The target is the Gsr4240 protein from Gloeobacter, or possibly one domain of it: MAGVAIFWAPTALEDLAALRANYPASYPEVKSKALSRLEAVLGNLAVFPDMGRPGSIEGTREFAISGTPFVLVYRREPQRLVVLAVRDGRMDPQAQ

The starting binder is a nanobody, numbered sequentially along its chain: EVQLVESGGGLVQTGDSLRLSCAASGSISSYEQNAWFRQAPGKQRELVARVSRDGKTKYADFAKVRFTISRDTAKQTVYLQMSSLRPEDTAVYYCAVDYRQDVYWGQGTQVTVSS

The two are predicted to dock like this:
Amino acid sequence: MAGVAIFWAPTALEDLAALRANYPASYPEVKSKALSRLEAVLGNLAVFPDMGRPGSIEGTREFAISGTPFVLVYRREPQRLVVLAVRDGRMDPQAQ
Amino acid sequence: EVQLVESGGGLVQTGDSLRLSCAASGSISSYEQNAWFRQAPGKQRELVARVSRDGKTKYADFAKVRFTISRDTAKQTVYLQMSSLRPEDTAVYYCAVDYRQDVYWGQGTQVTVSS
């Protein structure tokens, strides 16, 4: 894989596991497509880590995963990209 | 669709200079980032230099003194000027662009530096 190495924080691994578990009724096509989009996004971010926008937490960046409701939260480090979370971008609807 | 074609590689001697070109099919001013990467035999592809749309640059440590990335928007071409070449610079050099949140690559051009 071109670019910097990808490291997954423990909380992000939990988010990934939850993502996999929450697609049981639509496996394999919907789940496989969401996971493939995540992999493609990570590959692109490894090449150009600044493609995401500044995150709500200082020092983090965010990238919406096209075709899914999910947002990747990550931090740049000199030799790696650290995935901090995979969040549902609808998780904080303001006055819902 | 973005198409990128590198040129200017070849066999050179230690200490020589070489300019690589990356001709783009579209307007390079529309790309968020333009970059050069290289891949030596048995190694992973690594960043050499990049330039953002706003003109900010970043160089790998090995390139900071000896290499310069630049753009010519009239020719839709991104350049890598390499000087004081060393045998460890031997690699296939690739251009890449960040466009519409996707990454596009050229096919690469071989640079071989003999002692």

Every structure and outcome here reflects how a prediction model sees the interface, and none comes from a laboratory measurement.

What happens when the nanobody receives R50N in CDR2 and V103L in CDR3? The variant ranks lower than the starting design, which remains the incumbent. The binder's Arg50 forms a salt bridge with target Asp50, though it also lies near the like-charged target Arg76, and its Val103 rests against target Asn44, Val47 and Phe48. Asparagine gives up the charge and leucine needs more room. Either could matter, and the variant has no reliable pose to tell us which.

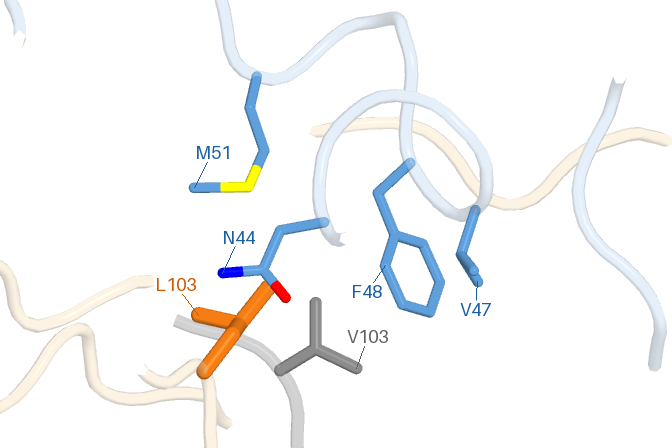
V103L beside target Asn44, Val47, Phe48 and Met51, with the old side chain in gray, the new one in orange and the target's residues in blue. Only one of the repeated predictions is pictured each time, with dashes for its possible hydrogen bonds; a bond that most other predictions lack is treated as absent in the text.

How do two CDR3 replacements, D98G and R100S, fare? Computed binding goes up, and this design becomes the incumbent. The binder's Asp98 lay against target Phe48 and Met51, which glycine only grazes. Its Arg100 had no lasting contact, and serine just brushes Met51. Taking a carboxylate off a nonpolar surface plausibly spares the cost of stripping away its water, but the two replacements share the credit.

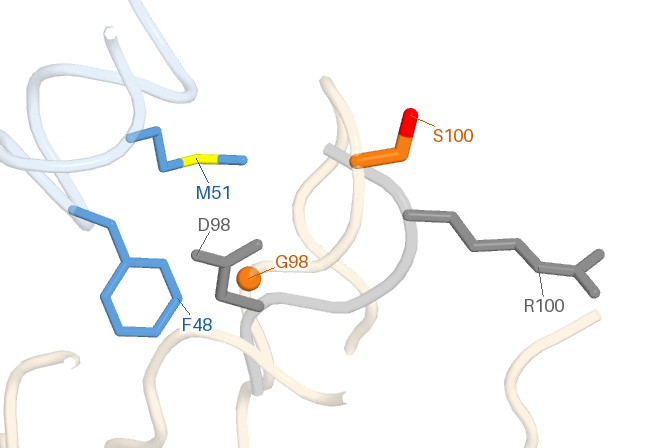
D98G and R100S with target Phe48 and Met51.

What about Q33W and N34L in CDR1? The pair is expected to hurt badly and is dropped. The binder's Gln33 sits against target Phe48, while Asn34 hardly reaches it. An aromatic partner for phenylalanine sounds attractive, but tryptophan may be too large for the space. With no dependable pose for the variant, that remains a guess.

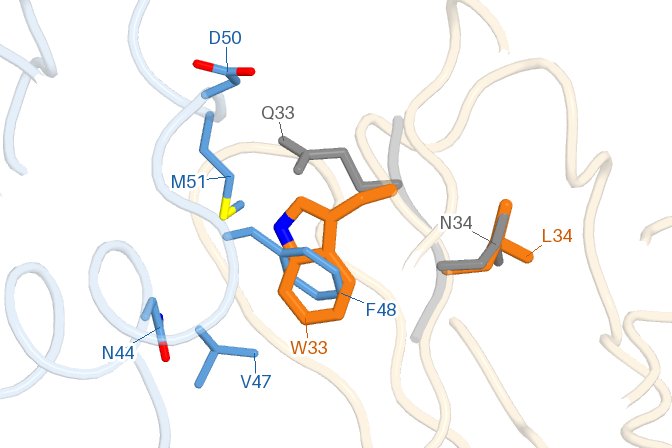
Q33W and N34L laid onto the earlier design's pose, near target Val47, Phe48, Asp50 and Met51.

Suppose we try N34S in CDR1 with D102H in CDR3? The result ranks below the incumbent. The binder's Asn34 is at the fringe of target Phe48, and Asp102 now only skims target Asn44 and Met51. Serine shortens one side chain and histidine swaps the other's negative charge for a ring. The variant cannot be placed with confidence, and such faint contacts do not explain the loss.

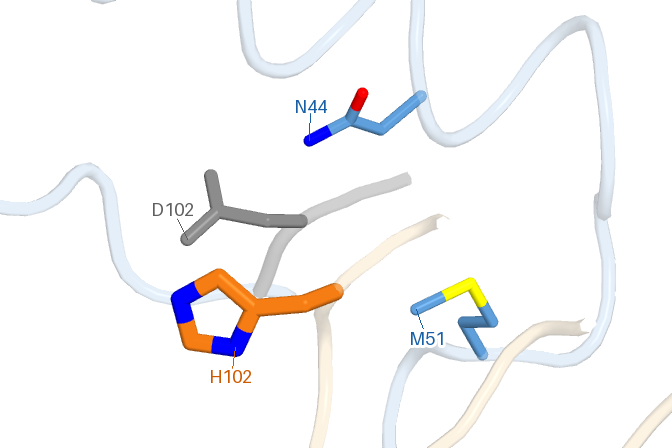
D102H next to target Asn44 and Met51.

What does A35G do by itself? It is predicted to strengthen binding and is carried forward. The methyl group of the binder's Ala35, in CDR1, pressed against target Phe48, whereas glycine makes only glancing contact. Since this replacement comes alone, the gain belongs to it. Perhaps the ring settles better with the methyl out of its way, so giving up a contact need not be a cost.

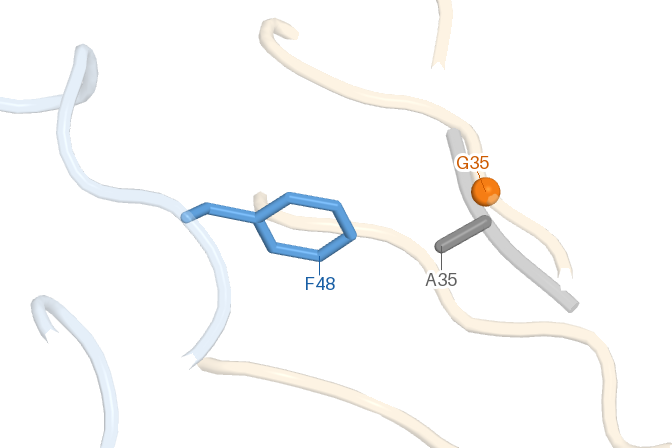
A35G beside target Phe48.

Where do V97Y and Q101L, both in CDR3, take the design? Computed binding falls steeply, and the incumbent stays. Binder position 97 hardly meets target Phe48 as either valine or tyrosine. The binder's Gln101, however, made hydrogen bonds to target Arg37 and Ser66 and to the backbone of Ala64 and Ser66. Leucine keeps the contact with target Phe63 and the backbone hydrogen bond to Asn44, but has no amide for the rest.

Elsewhere, the binder's Phe37 loses Phe48, while its Arg50 gains target Pro49 and its Ser52 bonds to target Asp50. The lost amide is the likeliest cause of the fall, though Tyr97 is not cleared.

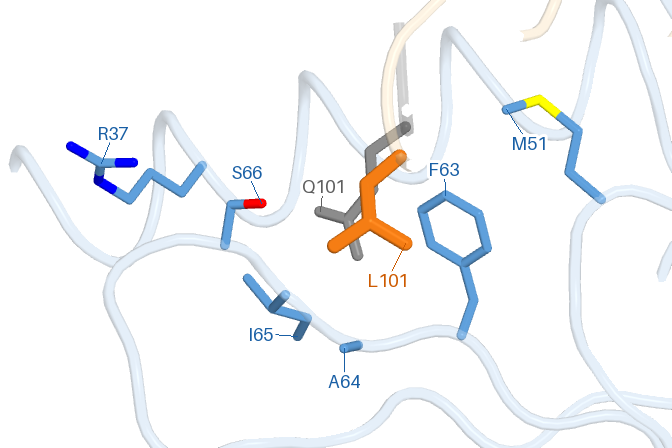
Q101L among target Arg37, Phe63, Ala64, Ile65 and Ser66.

And if asparagine goes into both CDR1 and CDR3, as Q33N and D102N? The design ranks higher and takes over as incumbent. The binder's Asn33 keeps glutamine's contact with target Phe48 using a shorter side chain. Its Asp102 had formed a salt bridge with target Arg37 in the previous incumbent, and Asn102 gives that up, merely brushing target Asn44 and Met51.

The binder's Arg45 gains a backbone-to-backbone hydrogen bond with target Ala2, and the shifts of the last round recur: Arg50 meets Pro49, Ser52 bonds to Asp50, and Phe37 leaves Phe48. Because those shifts accompany both a loss and a gain, they are a poor explanation for either. We can say that the salt bridge is dispensable, but not which replacement helps.

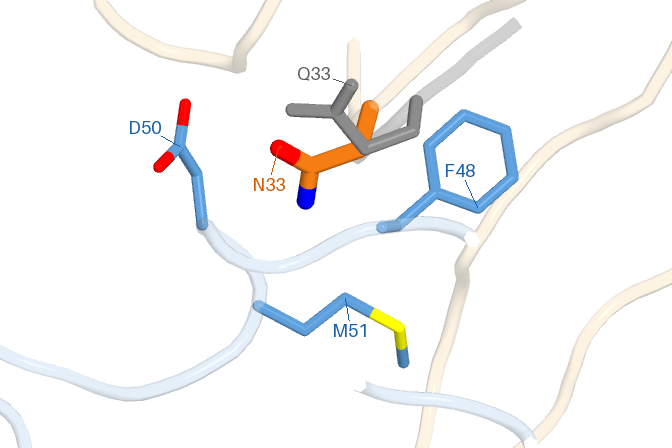
Q33N with target Phe48, Asp50 and Met51.

How does the nanobody take N34L in CDR1 together with R50I in CDR2? Binding is predicted to weaken greatly, so neither is kept. The binder's Arg50 now lies along target Phe48 and Pro49, a reminder that arginine offers a long nonpolar stem as well as a charge. Short, branched isoleucine may be unable to follow that surface. No trustworthy pose emerges, however, and the change at Asn34, on the edge of Phe48, could contribute.

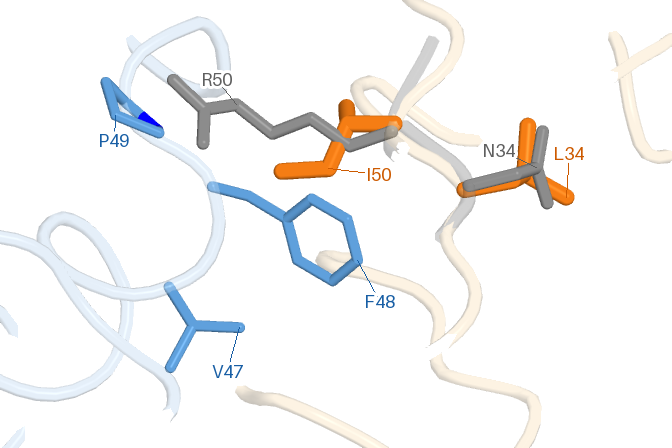
R50I and N34L laid onto the earlier design's pose, by target Val47, Phe48 and Pro49.

What is the effect of S30G in CDR1? The ranking is essentially unchanged, and the incumbent keeps its place. Neither serine nor glycine at this binder position has a persistent contact with the target, and any added loop flexibility seems to count for little.

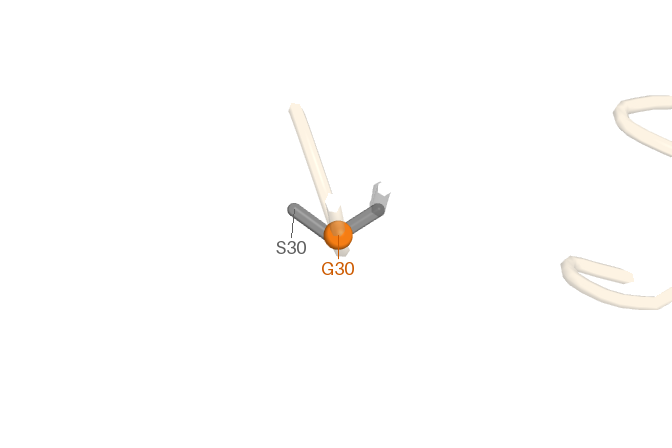
S30G, with no target residue close enough to be drawn.

What follows from G98L and Q101E in CDR3? This variant ranks far lower and is set aside, with no convincing pose. Leucine adds bulk where the binder's Gly98 just skirts target Phe48 and Met51. Glutamate has nearly the shape of Gln101, which lies against target Phe63 and Ser66 and bonds to Ser66 and the Ala64 backbone. But it is charged, and its side chain cannot donate a hydrogen bond. Crowding and unsatisfied polar groups are both reasonable suspects.

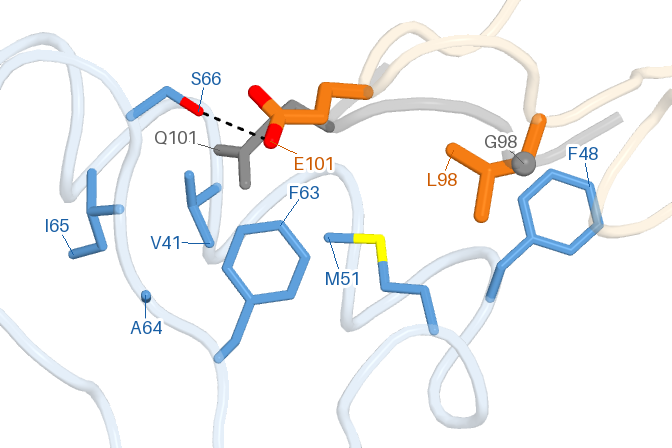
Q101E and G98L near target Phe48, Met51, Phe63, Ala64 and Ser66.

Now what if G98L is paired with R50K in CDR2? Again computed binding drops sharply, and the incumbent stands. Lysine preserves the charge of the binder's Arg50 but lacks its flat guanidinium group, and may sit less well on target Phe48 and Pro49. The pose is too uncertain to check. Leu98 is common to this round and the last, which casts suspicion on it without clearing lysine.

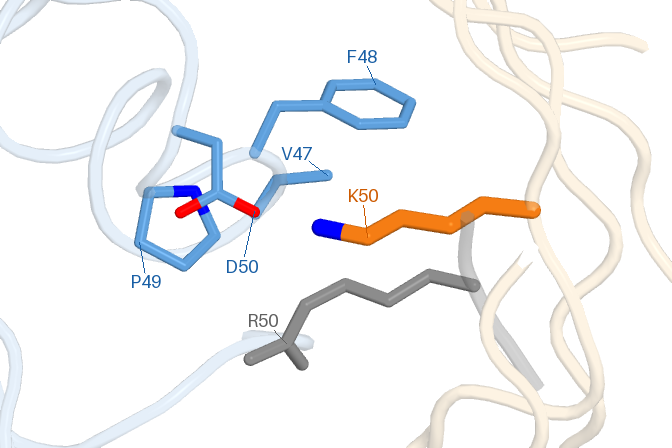
R50K alongside target Val47, Phe48, Pro49 and Asp50.

What should we expect from N33Y in CDR1 with V103M in CDR3? They are expected to hurt severely and are not retained. The binder's Asn33 and Val103 both touch target Phe48, and the valine also meets Asn44 and Val47. Both replacements are larger, and no reliable pose results. The outcome echoes the earlier rounds with Trp33 and Leu103, suggesting limited room here, although none of these was tested alone.

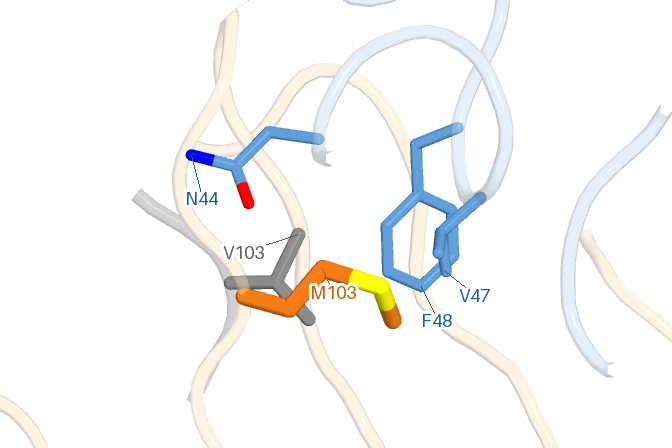
V103M laid onto the earlier design's pose, against target Asn44, Val47 and Phe48.

How does aspartate fare in CDR1 and CDR3 at once, as N34D and G98D? The design ranks far below the incumbent, which is kept. The binder's Asn34 and Gly98 both border target Phe48, and Gly98 also borders Met51. Neither target side chain can compensate a negative charge. That is a plausible reason, though the model offers no firm pose to support it.

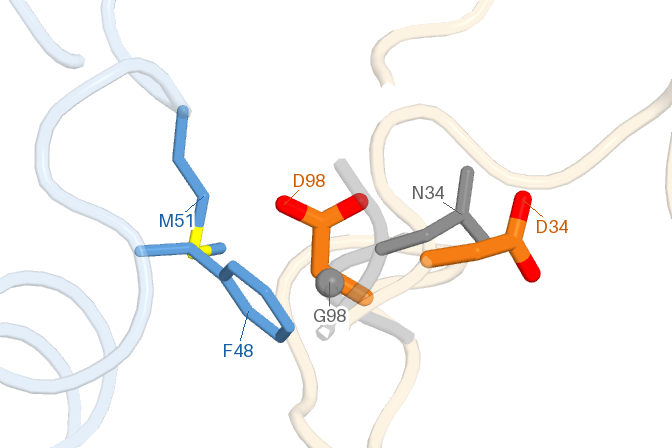
G98D and N34D close to target Phe48 and Met51.

What, then, does N34D do alone? Computed binding goes down, though less steeply, and the replacement is dropped. Aspartate at binder position 34 grazes target Phe48 just as asparagine does, so the contacts do not account for the decline, although the charge may. Comparison with the previous round shows that G98D adds harm of its own, at least alongside Asp34.

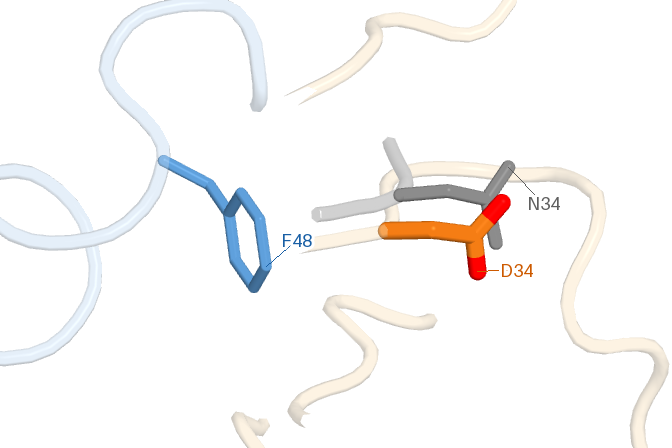
N34D beside target Phe48.

What comes of N34L in CDR1 with S52G in CDR2? The pair is predicted to weaken binding, leaving the incumbent in place. Leu34 is as marginal to target Phe48 as asparagine was. The binder's Ser52 touched target Asp50 and hydrogen-bonded to it, while glycine, with no hydroxyl, scarcely reaches it. The backbone bond between binder Arg45 and target Ala2 also disappears. These losses may contribute, but so may Leu34. Since leucine permits a pose here, R50I probably played a part in the larger fall with that pairing.

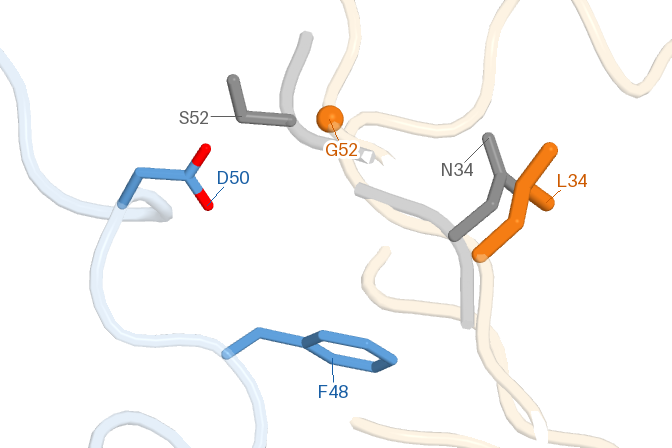
S52G and N34L with target Phe48 and Asp50.

What do E32G and N34Y do to CDR1? They are expected to help, and the variant becomes the incumbent. Binder position 32 has no sustained target contact before or after, and Tyr34 still only skims target Phe48. The visible gain is in the framework, where the binder's Phe37 returns to Phe48. The pair may reshape or steady the loop so that these rings meet, but neither replacement can be credited separately.

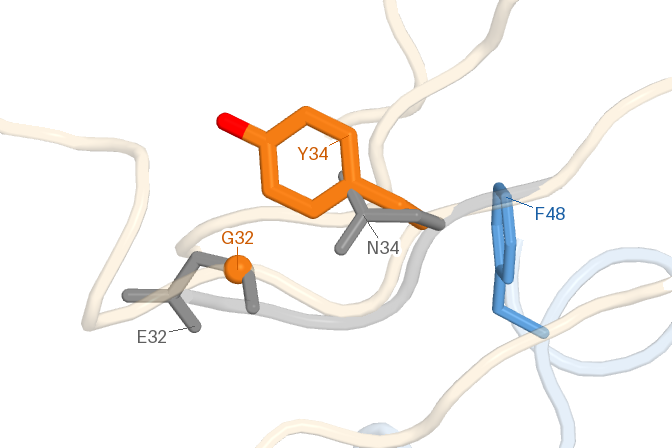
N34Y and E32G near target Phe48.

How does this design respond to R50L in CDR2 and Q101P in CDR3? Its computed binding plunges, and both are discarded. Leucine shortens the binder side chain that spans target Phe48 and Pro49. Proline removes the amide with which Gln101 bonds to target Ala64 and Ser66, and it constrains the backbone at a position that bonds to target Asn44. No credible pose remains, so the blame cannot be divided.

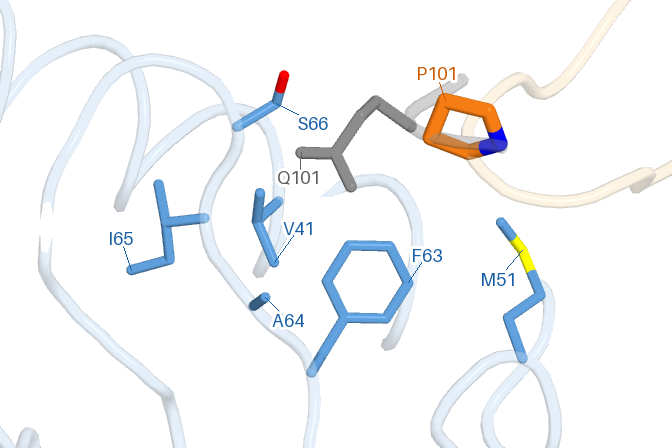
Q101P by target Phe63, Ala64, Ile65 and Ser66.

What difference does D54S make in CDR2? The variant ranks about level with the incumbent and is not adopted. Neither residue at binder position 54 engages the target consistently. The nearby Ser52 loses its hydrogen bond to target Asp50 at no evident cost, which cautions against blaming that bond alone for the result with S52G.

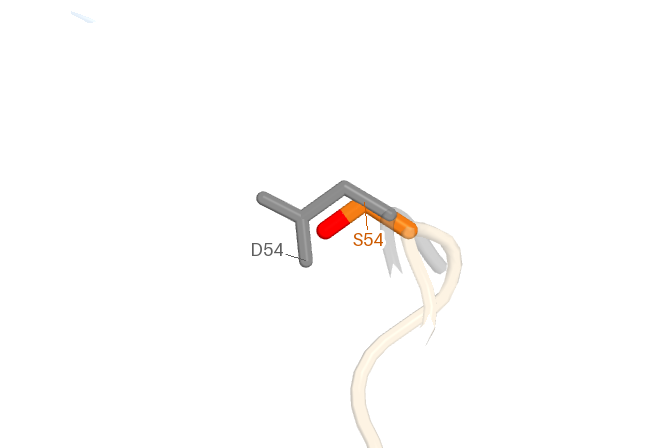
D54S, with no target residue near enough to show.

And what if Y31V in CDR1 accompanies D54S? Predicted binding again holds steady, as does the incumbent. Neither binder position makes a stable target contact, and the bond from binder Ser52 to target Asp50 is once more absent. Set beside the previous round, this suggests that the ring of Tyr31 contributes little.

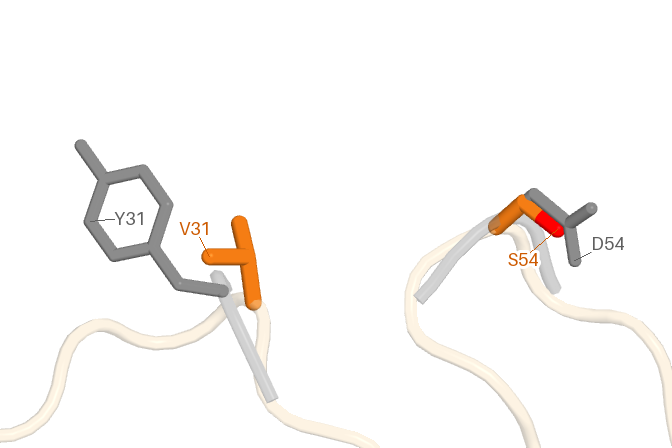
D54S and Y31V, with no target residue within drawing range.

The best design overall is therefore the one that acquired E32G and N34Y, on top of D98G, R100S, A35G, Q33N and D102N. It ranks far higher than the start, although its predicted interface is only moderately confident.

Its sequence is: EVQLVESGGGLVQTGDSLRLSCAASGSISSYGNYGWFRQAPGKQRELVARVSRDGKTKYADFAKVRFTISRDTAKQTVYLQMSSLRPEDTAVYYCAVGYSQNVYWGQGTQVTVSS

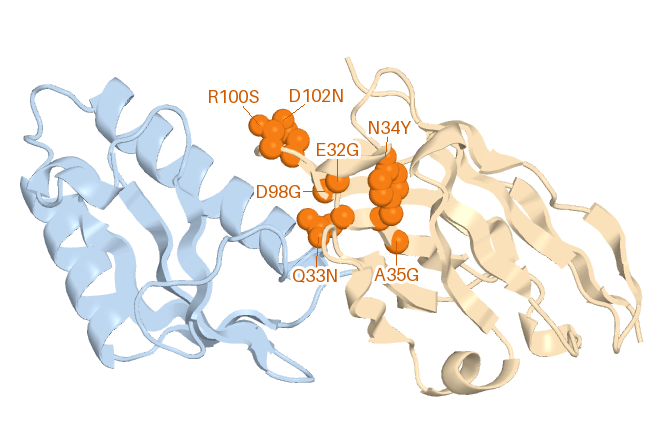
The whole final complex, with the target in pale blue, the binder in pale orange and the side chains that differ from the start as orange spheres.

So what does this target want from a binder? The predictions favor a close but uncrowded fit around target Phe48, supplied by the binder's Asn33, Phe37, Arg50, Ala96 and Val103. They favor glycine at binder positions 35 and 98, a modest amide at 33, compact valine at 103 against target Asn44 and Val47, and arginine at 50 reaching across to target Pro49. Tyrosine at 34 is favored in the company of Gly32.

The predictions also favor glutamine at binder position 101, whose amide bonds to target Ser66 and the Ala64 backbone while the residue lies against Phe63 and Ile65. At the margins, the binder's Phe37 and Trp105 cover target Ala2, its Gln44 bonds to the backbone of target Met1, and its Ser52 makes an apparently optional bond to target Asp50. Binder positions 30, 31 and 54 tolerate the replacements tried.

What the predictions disfavor is negative charge beside Phe48 at binder position 34 or 98. On the weaker evidence of paired replacements, they also argue against extra bulk at 33, 98 and 103, and against giving up Arg50 or Gln101.